Scientist: The target is a CYTH domain-containing protein from the Parcubacteria group.

Target sequence: MIEVEKRFQPTEEQLNSLLKDAEFLGSKVNHDVYYDYEDYRLMKERVRLRSRNNNFELKLGHSRGVNTEIEDKKEIENYFKTDNLEKFIEQNFVILVEYKTKRIKYKKNGFAIDIDETDFGYNLCEIELMVEREDEVKEAKEKIVNLAKEYNWDVKKVMSKGLEYLRLFKPEIYKELI

Starting binder: SLYEKRKEAYKFFAENFPDELEKIENIPGVAVILRVGYLMYKMMGEGNEDFDIEAALDELADMDEDELEEKLDELEAQ

Modelled complex:
């Protein structure tokens, strides 16, 4: 399954209008920590190593928005050629980005809708569809955009939480990445 | 590499169009905007006094992320 998602920043009124008939699924607090070498080598190559509530995820970015997501710890260890991920992190990485997010989850007509409120004042909404094949990704993106347009949401680009963190708190790193 | 291509585009704008770069450096997707703008300049703007790079960057800044990536793909295929 492939996760297809887009970021938005609707007004409160626009969000409430879309969510009026959506199913509330709950909320949780995520504590996200992103690790990288001191020279930001992973981010430069579109690689993200994240700990979320003590669970690791390795995201490998490919050209044109296709990502491979690895949550199996042994597979992550294989990627870094280590038999001990925590020790490898301690010896080689620094914390590049760290924040907490209150995530409120909804479901509407097969769309997953996540409302993220970070502890550094950056808030956004993500709309997601799951597809089975890569050739379904473009149509899924169009469906997400059409949903947003139906409720008059602005569909312009929105900064990821991690990159916004860098822009605000580590601007020299941000400038190296742009 | 992708990083080297982004750095090349950023350096070009920092050296040749610093005011235009300053206006957009905090816009989401700026790395892709600069790369597309750089390729457009190389293909259409060098030696062309009528090419308006500021207008091109403004248009790219208003594109959604998927449109911008498609434009990048088209330019790189040439």
């Amino acid at each position: 399954m492939i996760e297809v998602e887009k970021r938005f920043q609707p007004t409160e009124e626009q969000l409430n209008s879309l969510l009026k008939d959506a199913e509330f699924l709950g909320s949780k607090v995520n504590h996200d920590v992103y690790y990288d070498y001191e020279d930001y080598r992973l981010m430069k190559e579109r690689v993200r190593l994240r700990s979320r509530n003590n669970n690791f995820e390795l995201k490998l970015g490919h050209s044109r928005g296709v990502n491979t997501e690895i949550e199996d710890k042994k597979e992550i260890e294989n990627y870094f050629k280590t038999d001990n991920l925590e020790k490898f992190i301690e010896q080689n990485f620094v914390i590049l980005v760290e924040y907490k997010t209150k995530r409120i989850k909804y479901k509407k007509n097969g769309f997953a809708i996540d409302i993220d409120e970070t502890d550094f004042g950056y808030n956004l909404c993500e709309i997601e569809l799951m597809v089975e094949r890569e050739d379904e990704v473009k149509e899924a993106k169009e469906k997400i955009v059409n949903l947003a347009k139906e409720y008059n949401w602005d569909v312009k680009k929105v900064m990821s939480k991690g990159l916004e963190y860098l822009r605000l708190f580590k601007p020299e790193i941000y400038k190296e990445l742009i | 590499s992708l990083y080297e291509k982004r750095k090349e585009a950023y350096k070009f704008f920092a050296e040749n169009f610093p005011d235009e770069l300053e206006k957009i450096e905090n816009i989401p997707g700026v790395a892709v905007i600069l790369r597309v703008g750089y390729l457009m300049y190389k293909m259409m703007g060098e030696g062309n006094e009528d090419f308006d790079i500021e207008a091109a960057l403004d248009e790219l800044a208003d594109m959604d992320e998927d449109e911008l990536e498609e434009k990048l793909d088209e330019l790189e295929a040439q």

Nothing here is measured; structures and outcomes alike are computed predictions.

In the binder's loop, Pro28 rests against the target's Lys157, Val158 and Met159. Is P28G predicted to bind worse than the starting design?

Colleague: Yes, far worse. Gly28 hardly reaches those residues, though binder Glu65 gains a salt bridge to target Lys6. Glycine probably sacrifices both packing surface and loop stiffness.

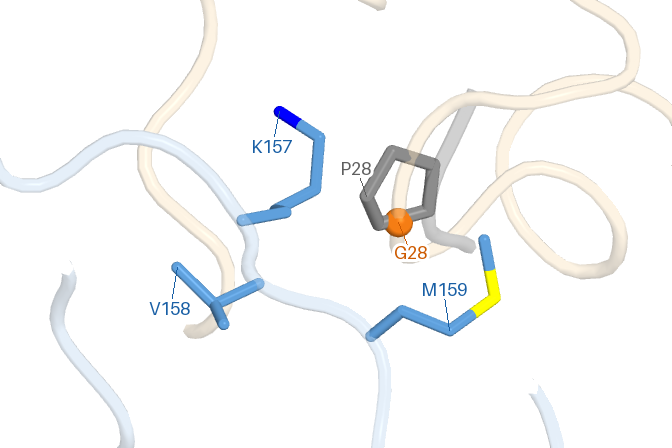
P28G by target Lys157, Val158 and Met159, with old side chains gray, new ones orange and target residues blue. Each close-up shows one of several predicted models, with close polar atoms joined by dashes; the text counts only contacts that most of the models share.

Scientist: Binder Asn26 contacts target Arg167, and Leu60 grazes target Lys157. Is N26Y with L60D a gain or a loss?

Colleague: A large predicted loss. Tyr26 adds contact with target Tyr174, Asp60 still grazes Lys157, and polar contacts appear elsewhere, so the contacts don't explain it. Either mutation could be responsible.

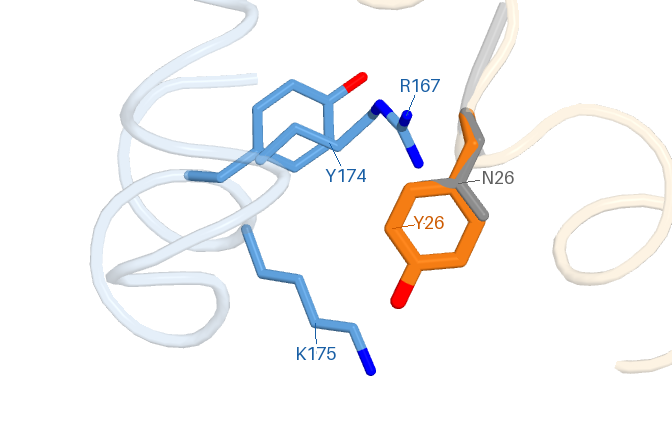
N26Y by target Arg167, Tyr174 and Lys175.

Scientist: Binder Arg6 sits near the like-charged target Arg46. Would R6Y, with P28V at that packed proline, bind more strongly or weakly?

Colleague: Much more weakly, by prediction. The mutant has no reliable placement on the target, and the two effects can't be separated.

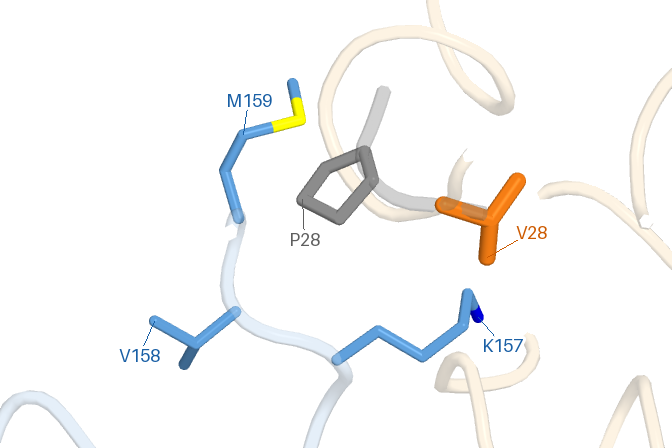
P28V laid onto the earlier design's pose, by target Lys157, Val158 and Met159.

Scientist: Leu68, in the binder's fifth helix, brushes target Lys157. Is L68I worse than the incumbent?

Colleague: Yes, it is predicted to be worse. Ile68 makes no lasting target contact. Branching next to the backbone may suit this helix less well.

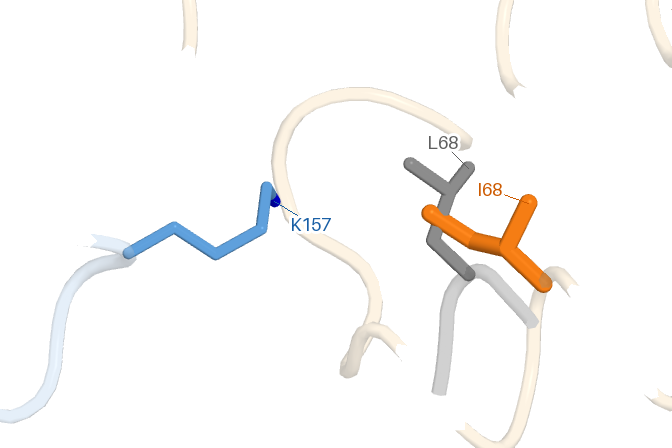
L68I by target Lys157.

Scientist: In that helix, Glu69 skims target Arg64, while Leu72 has no consistent target contact. Do E69D and L72Q together help or hurt?

Colleague: They hurt badly in the model, leaving the pose uncertain. Leucine might support the binder's own fold, but neither mutation is isolated.

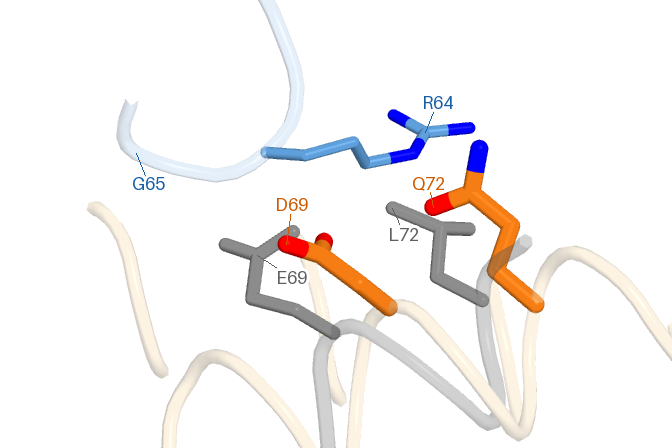
E69D and L72Q laid onto the earlier design's pose, by target Arg64 and Gly65.

Scientist: Would P28E, replacing the binder's proline against target Lys157 through Met159, give a stronger or weaker binder?

Colleague: A far weaker one is predicted, with no dependable pose. Even with a lysine nearby, a flexible acid seems a poor substitute for the ring.

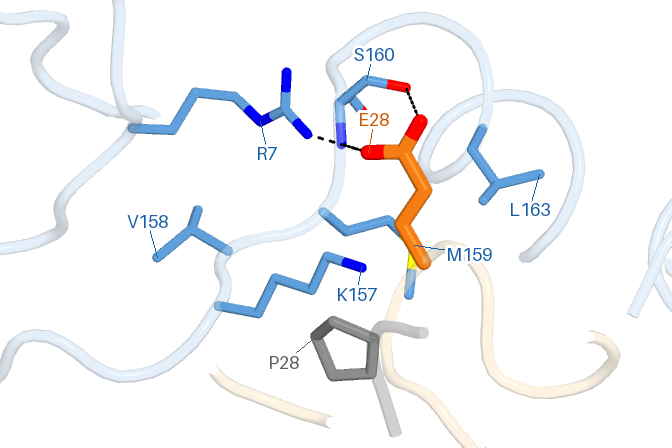
P28E by target Arg7, Lys157, Val158, Met159, Ser160 and Leu163.

Scientist: Tyr10, in the binder's first helix, leans on target Ile178. Is Y10V worse?

Colleague: Yes, far worse by prediction, and its placement is unclear. Valine is probably too short to cover that isoleucine.

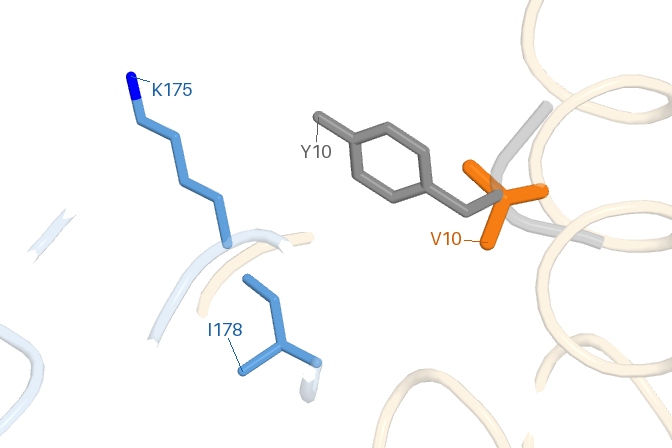
Y10V by target Lys175 and Ile178.

Scientist: Asp64, in a binder loop, lightly touches target Lys6, Val155 and Lys157. Is D64N a gain or a loss?

Colleague: A predicted gain, and it becomes the incumbent. Asn64 settles against Val155, perhaps because a neutral amide tolerates a nonpolar neighbour better. Binder Glu25 and Glu65 gain salt bridges to target Lys175 and Lys6 respectively, while binder Asp73 loses its bridge to target Arg64.

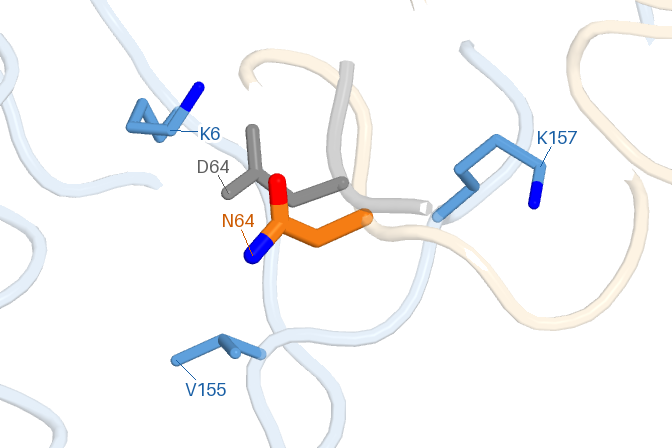
D64N by target Lys6, Val155 and Lys157.

Scientist: Would P28Y, putting an aromatic where the binder's proline meets target Lys157 through Met159, strengthen or weaken binding?

Colleague: It is expected to weaken it greatly, and no trustworthy pose emerges. Small, acidic and aromatic replacements all fare badly alone, suggesting that proline's shape and backbone restraint matter.

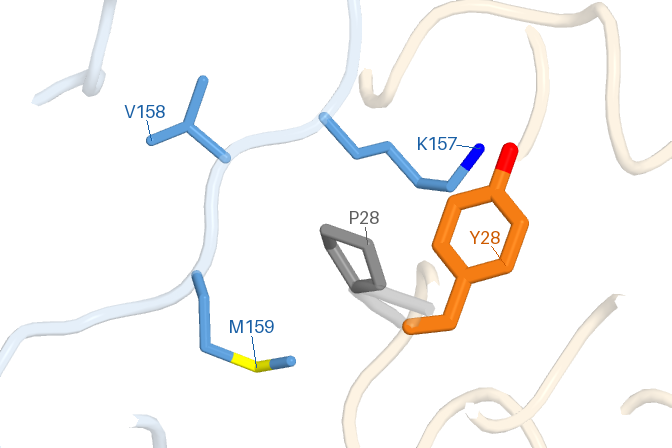
P28Y laid onto the earlier design's pose, by target Lys157, Val158 and Met159.

Scientist: Binder Asn26 touches target Arg167, and Asp66 forms a salt bridge with target Lys6. Is N26D with D66T worse than the incumbent?

Colleague: Yes, much worse in the model. Asp26 keeps its contact, but Thr66 only grazes target Lys6 and Val145, and binder Glu65 loses a bridge to target Arg7. Lost charge pairing is a plausible cause, though N26D may contribute.

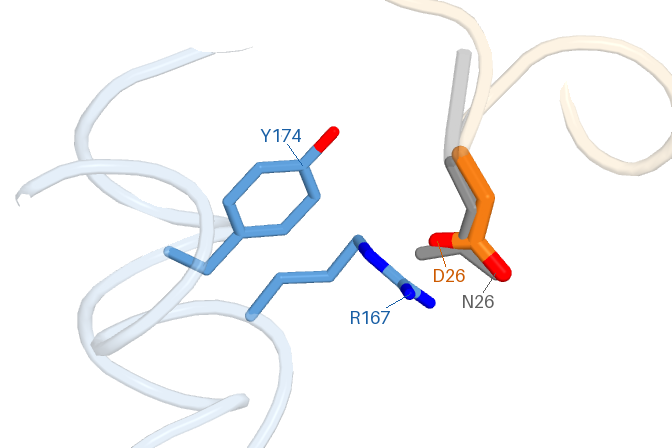
N26D by target Arg167 and Tyr174.

Scientist: Binder Tyr3 lies against target Lys44 and hydrogen-bonds to the backbone of target Glu176; Asn64 rests on target Val155. Is Y3L with N64D a gain or a loss?

Colleague: A heavy predicted loss, with no settled pose. The starting design docks with Asp64, so suspicion falls on Leu3, which lacks tyrosine's reach and hydroxyl.

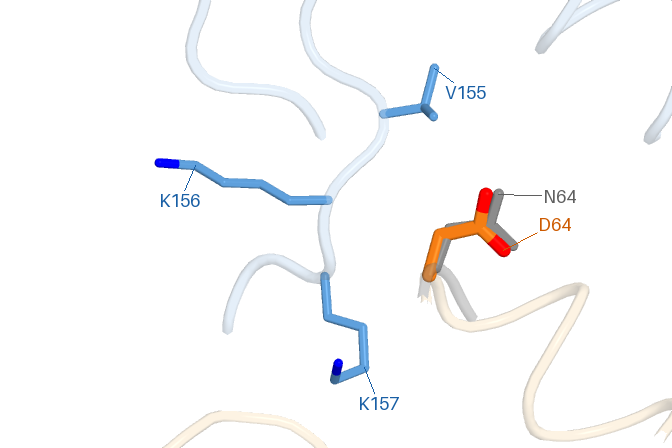
N64D laid onto the earlier design's pose, by target Val155, Lys156 and Lys157.

Scientist: The backbone of binder Met63 hydrogen-bonds to target Lys157. Is M63Y stronger or weaker?

Colleague: Neither; predicted binding is comparable, and the incumbent stays. Tyr63 keeps the bond, presumably because it doesn't involve the side chain.

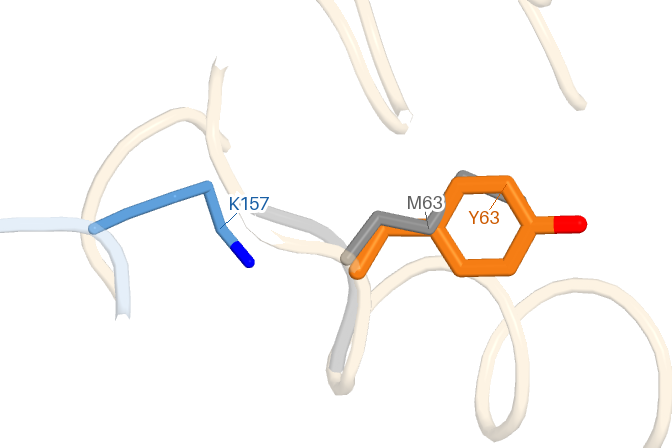
M63Y by target Lys157.

Scientist: Glu65, in the binder's fifth helix, forms salt bridges with target Lys6, Arg7 and Arg64, also packing against the last. Is E65Y worse?

Colleague: No, it is predicted to be better, and is carried forward. Tyr65 lies against target Arg64 and Lys157 and hydrogen-bonds to the backbone of target Val158, while binder Leu68 now presses on Lys157. A ring against those long side chains, anchored by its hydroxyl, apparently outweighs exposed salt bridges.

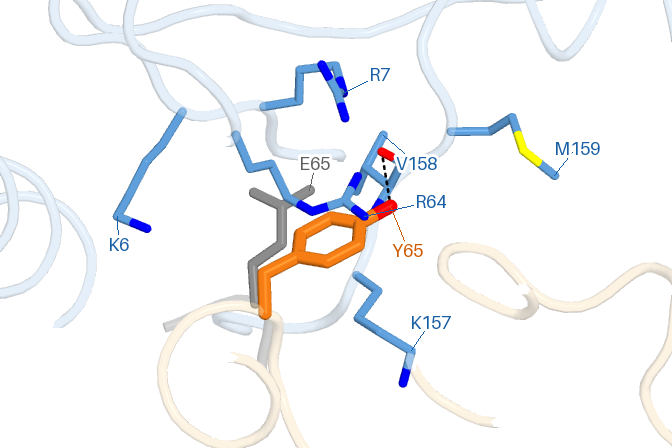
E65Y by target Lys6, Arg7, Arg64, Lys157, Val158 and Met159.

Scientist: Val32, in the binder's third helix, just reaches target Arg64. Is V32Q a gain or a loss?

Colleague: A large computed loss. Gln32 has no stable target contact, and binder Tyr3 loses its bond to the backbone of target Glu176. The polar side chain may disturb the binder's internal packing.

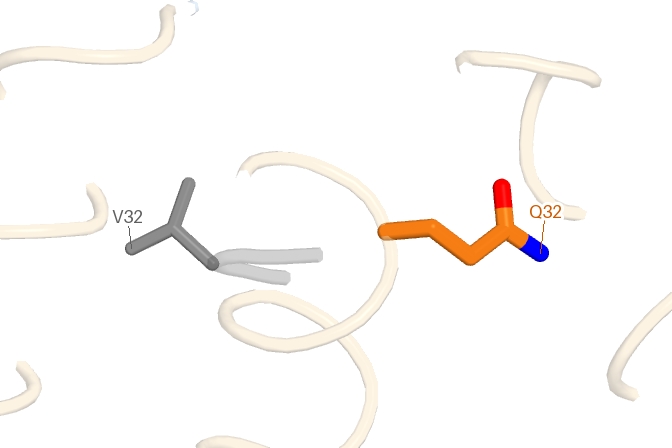
V32Q, with the old binder laid onto the new pose and no target residue close enough to draw.

Scientist: The backbone of Glu25, in the binder's loop, hydrogen-bonds to target Tyr174, and Glu69 now forms a salt bridge with target Arg64. Would E25I with E69D be stronger or weaker?

Colleague: Stronger by prediction, so both enter the incumbent. Ile25 keeps the backbone bond and adds packing against target Lys175 and Ile178, while Asp69 keeps the bridge. The added nonpolar contact is a likely reason, though neither mutation is tested alone.

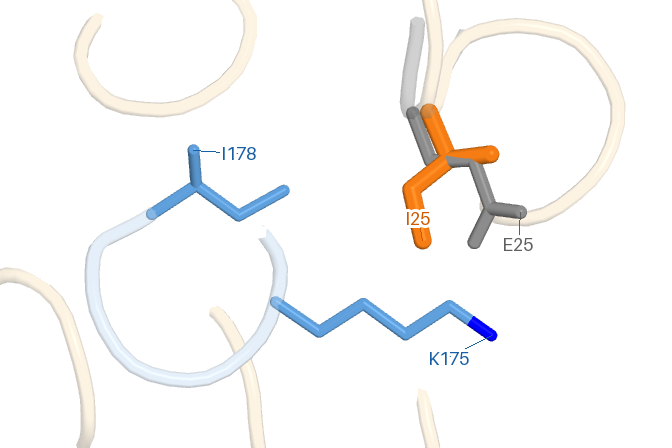
E25I by target Lys175 and Ile178.

Scientist: Binder Arg6 still sits near target Arg46, positive beside positive. Is R6M worse than the incumbent?

Colleague: Yes, far worse in the model, which can't place it reliably. Removing a repulsion might be expected to help, and the contacts don't explain this result.

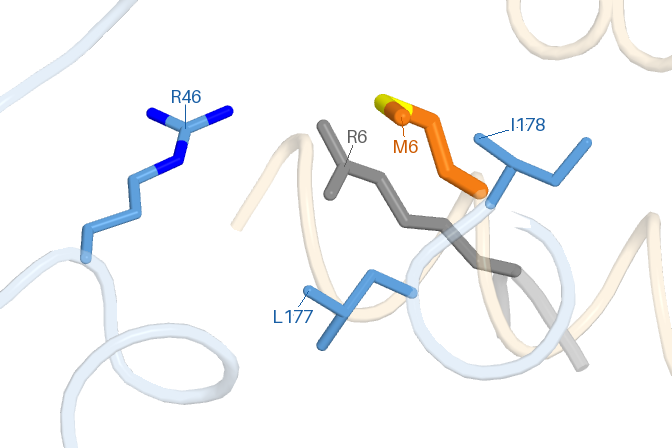
R6M laid onto the earlier design's pose, by target Arg46, Leu177 and Ile178.

Scientist: Binder Tyr65 packs against target Arg64, Lys157 and Val158, bonding to the valine's backbone. Is reverting it with Y65E a gain or a loss?

Colleague: A predicted loss. The bridges to target Lys6, Arg7 and Arg64 return, but the Val158 bond goes, along with binder Leu68's packing and binder Tyr3's hydrogen bond to target Glu176. Again, the ring seems more useful than the charge.

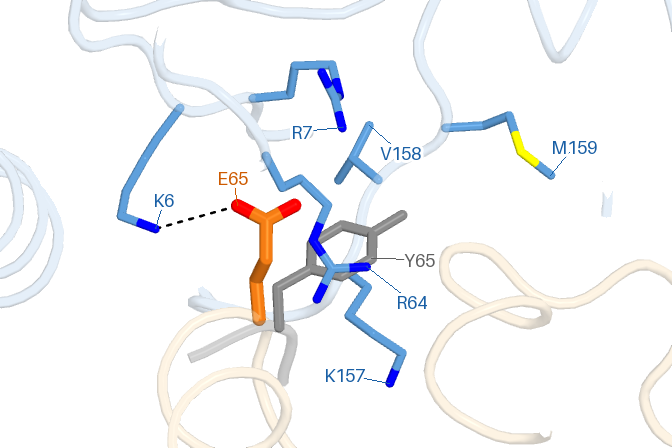
Y65E by target Lys6, Arg7, Arg64, Lys157, Val158 and Met159.

Scientist: Binder Leu2 rests on target Arg46, and Asp66 pairs with target Lys6. Would L2V with D66G be stronger or weaker?

Colleague: Much weaker, as modelled. Val2 keeps its contact, but Gly66 has no steady partner. Binder Tyr65 shifts from target Arg64 toward Lys6 and Arg7, and binder Ala61 and Met63 lose their backbone bonds to target Lys157, though binder Asp62 gains a bridge to target Lys156. Glycine may loosen the helix, but L2V could share the blame.

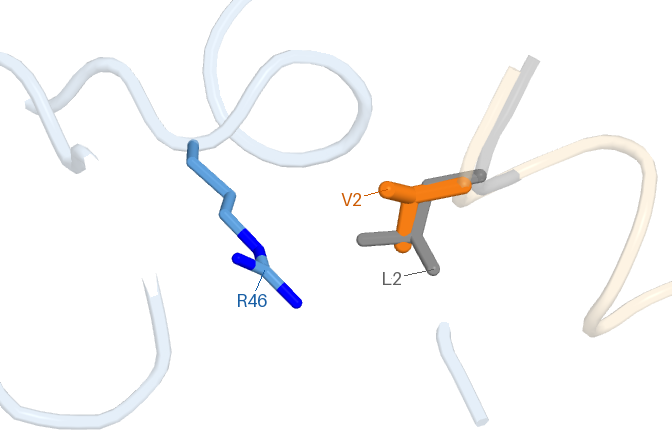
L2V by target Arg46.

Scientist: Which design is best overall?

Colleague: The one carrying E25I, D64N, E65Y and E69D. It is predicted to bind far better than the start, with a confidently modelled interface.

Final sequence: SLYEKRKEAYKFFAENFPDELEKIINIPGVAVILRVGYLMYKMMGEGNEDFDIEAALDELADMNYDELDEKLDELEAQ

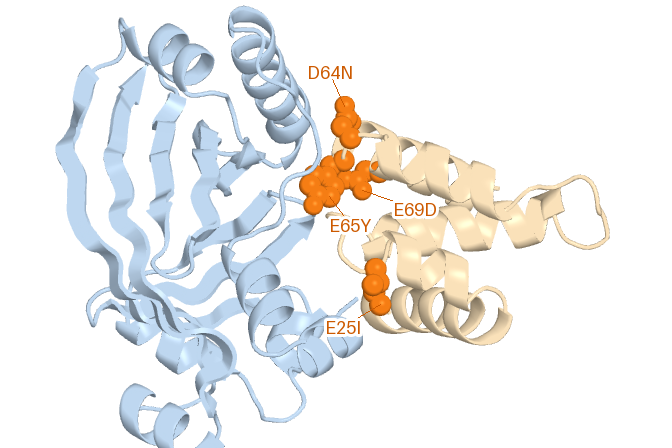
The final complex, with the target pale blue, the binder pale orange and side chains that differ from the start as orange spheres.

Scientist: What does this target want from a binder?

Colleague: The predictions favor close packing on two patches. Along target Val155 to Met159, they favor the binder's rigid Pro28, neutral Asn64, aromatic Tyr65 and Leu68. Binder position 63 bonds through its backbone and accepts methionine or tyrosine.

Around target Tyr174 to Ile178, they favor hydrogen bonding from binder Tyr3 and nonpolar cover from Tyr10, Val30, Ala31 and probably Ile25. Acids at binder positions 66 and 69 complement target Lys6 and Arg64, though that evidence comes from paired mutations.

The predictions argue against replacing binder Pro28, shrinking Tyr10, making Val32 polar or trading Tyr65 for salt bridges. They also favor keeping binder Arg6, despite the like charge beside it.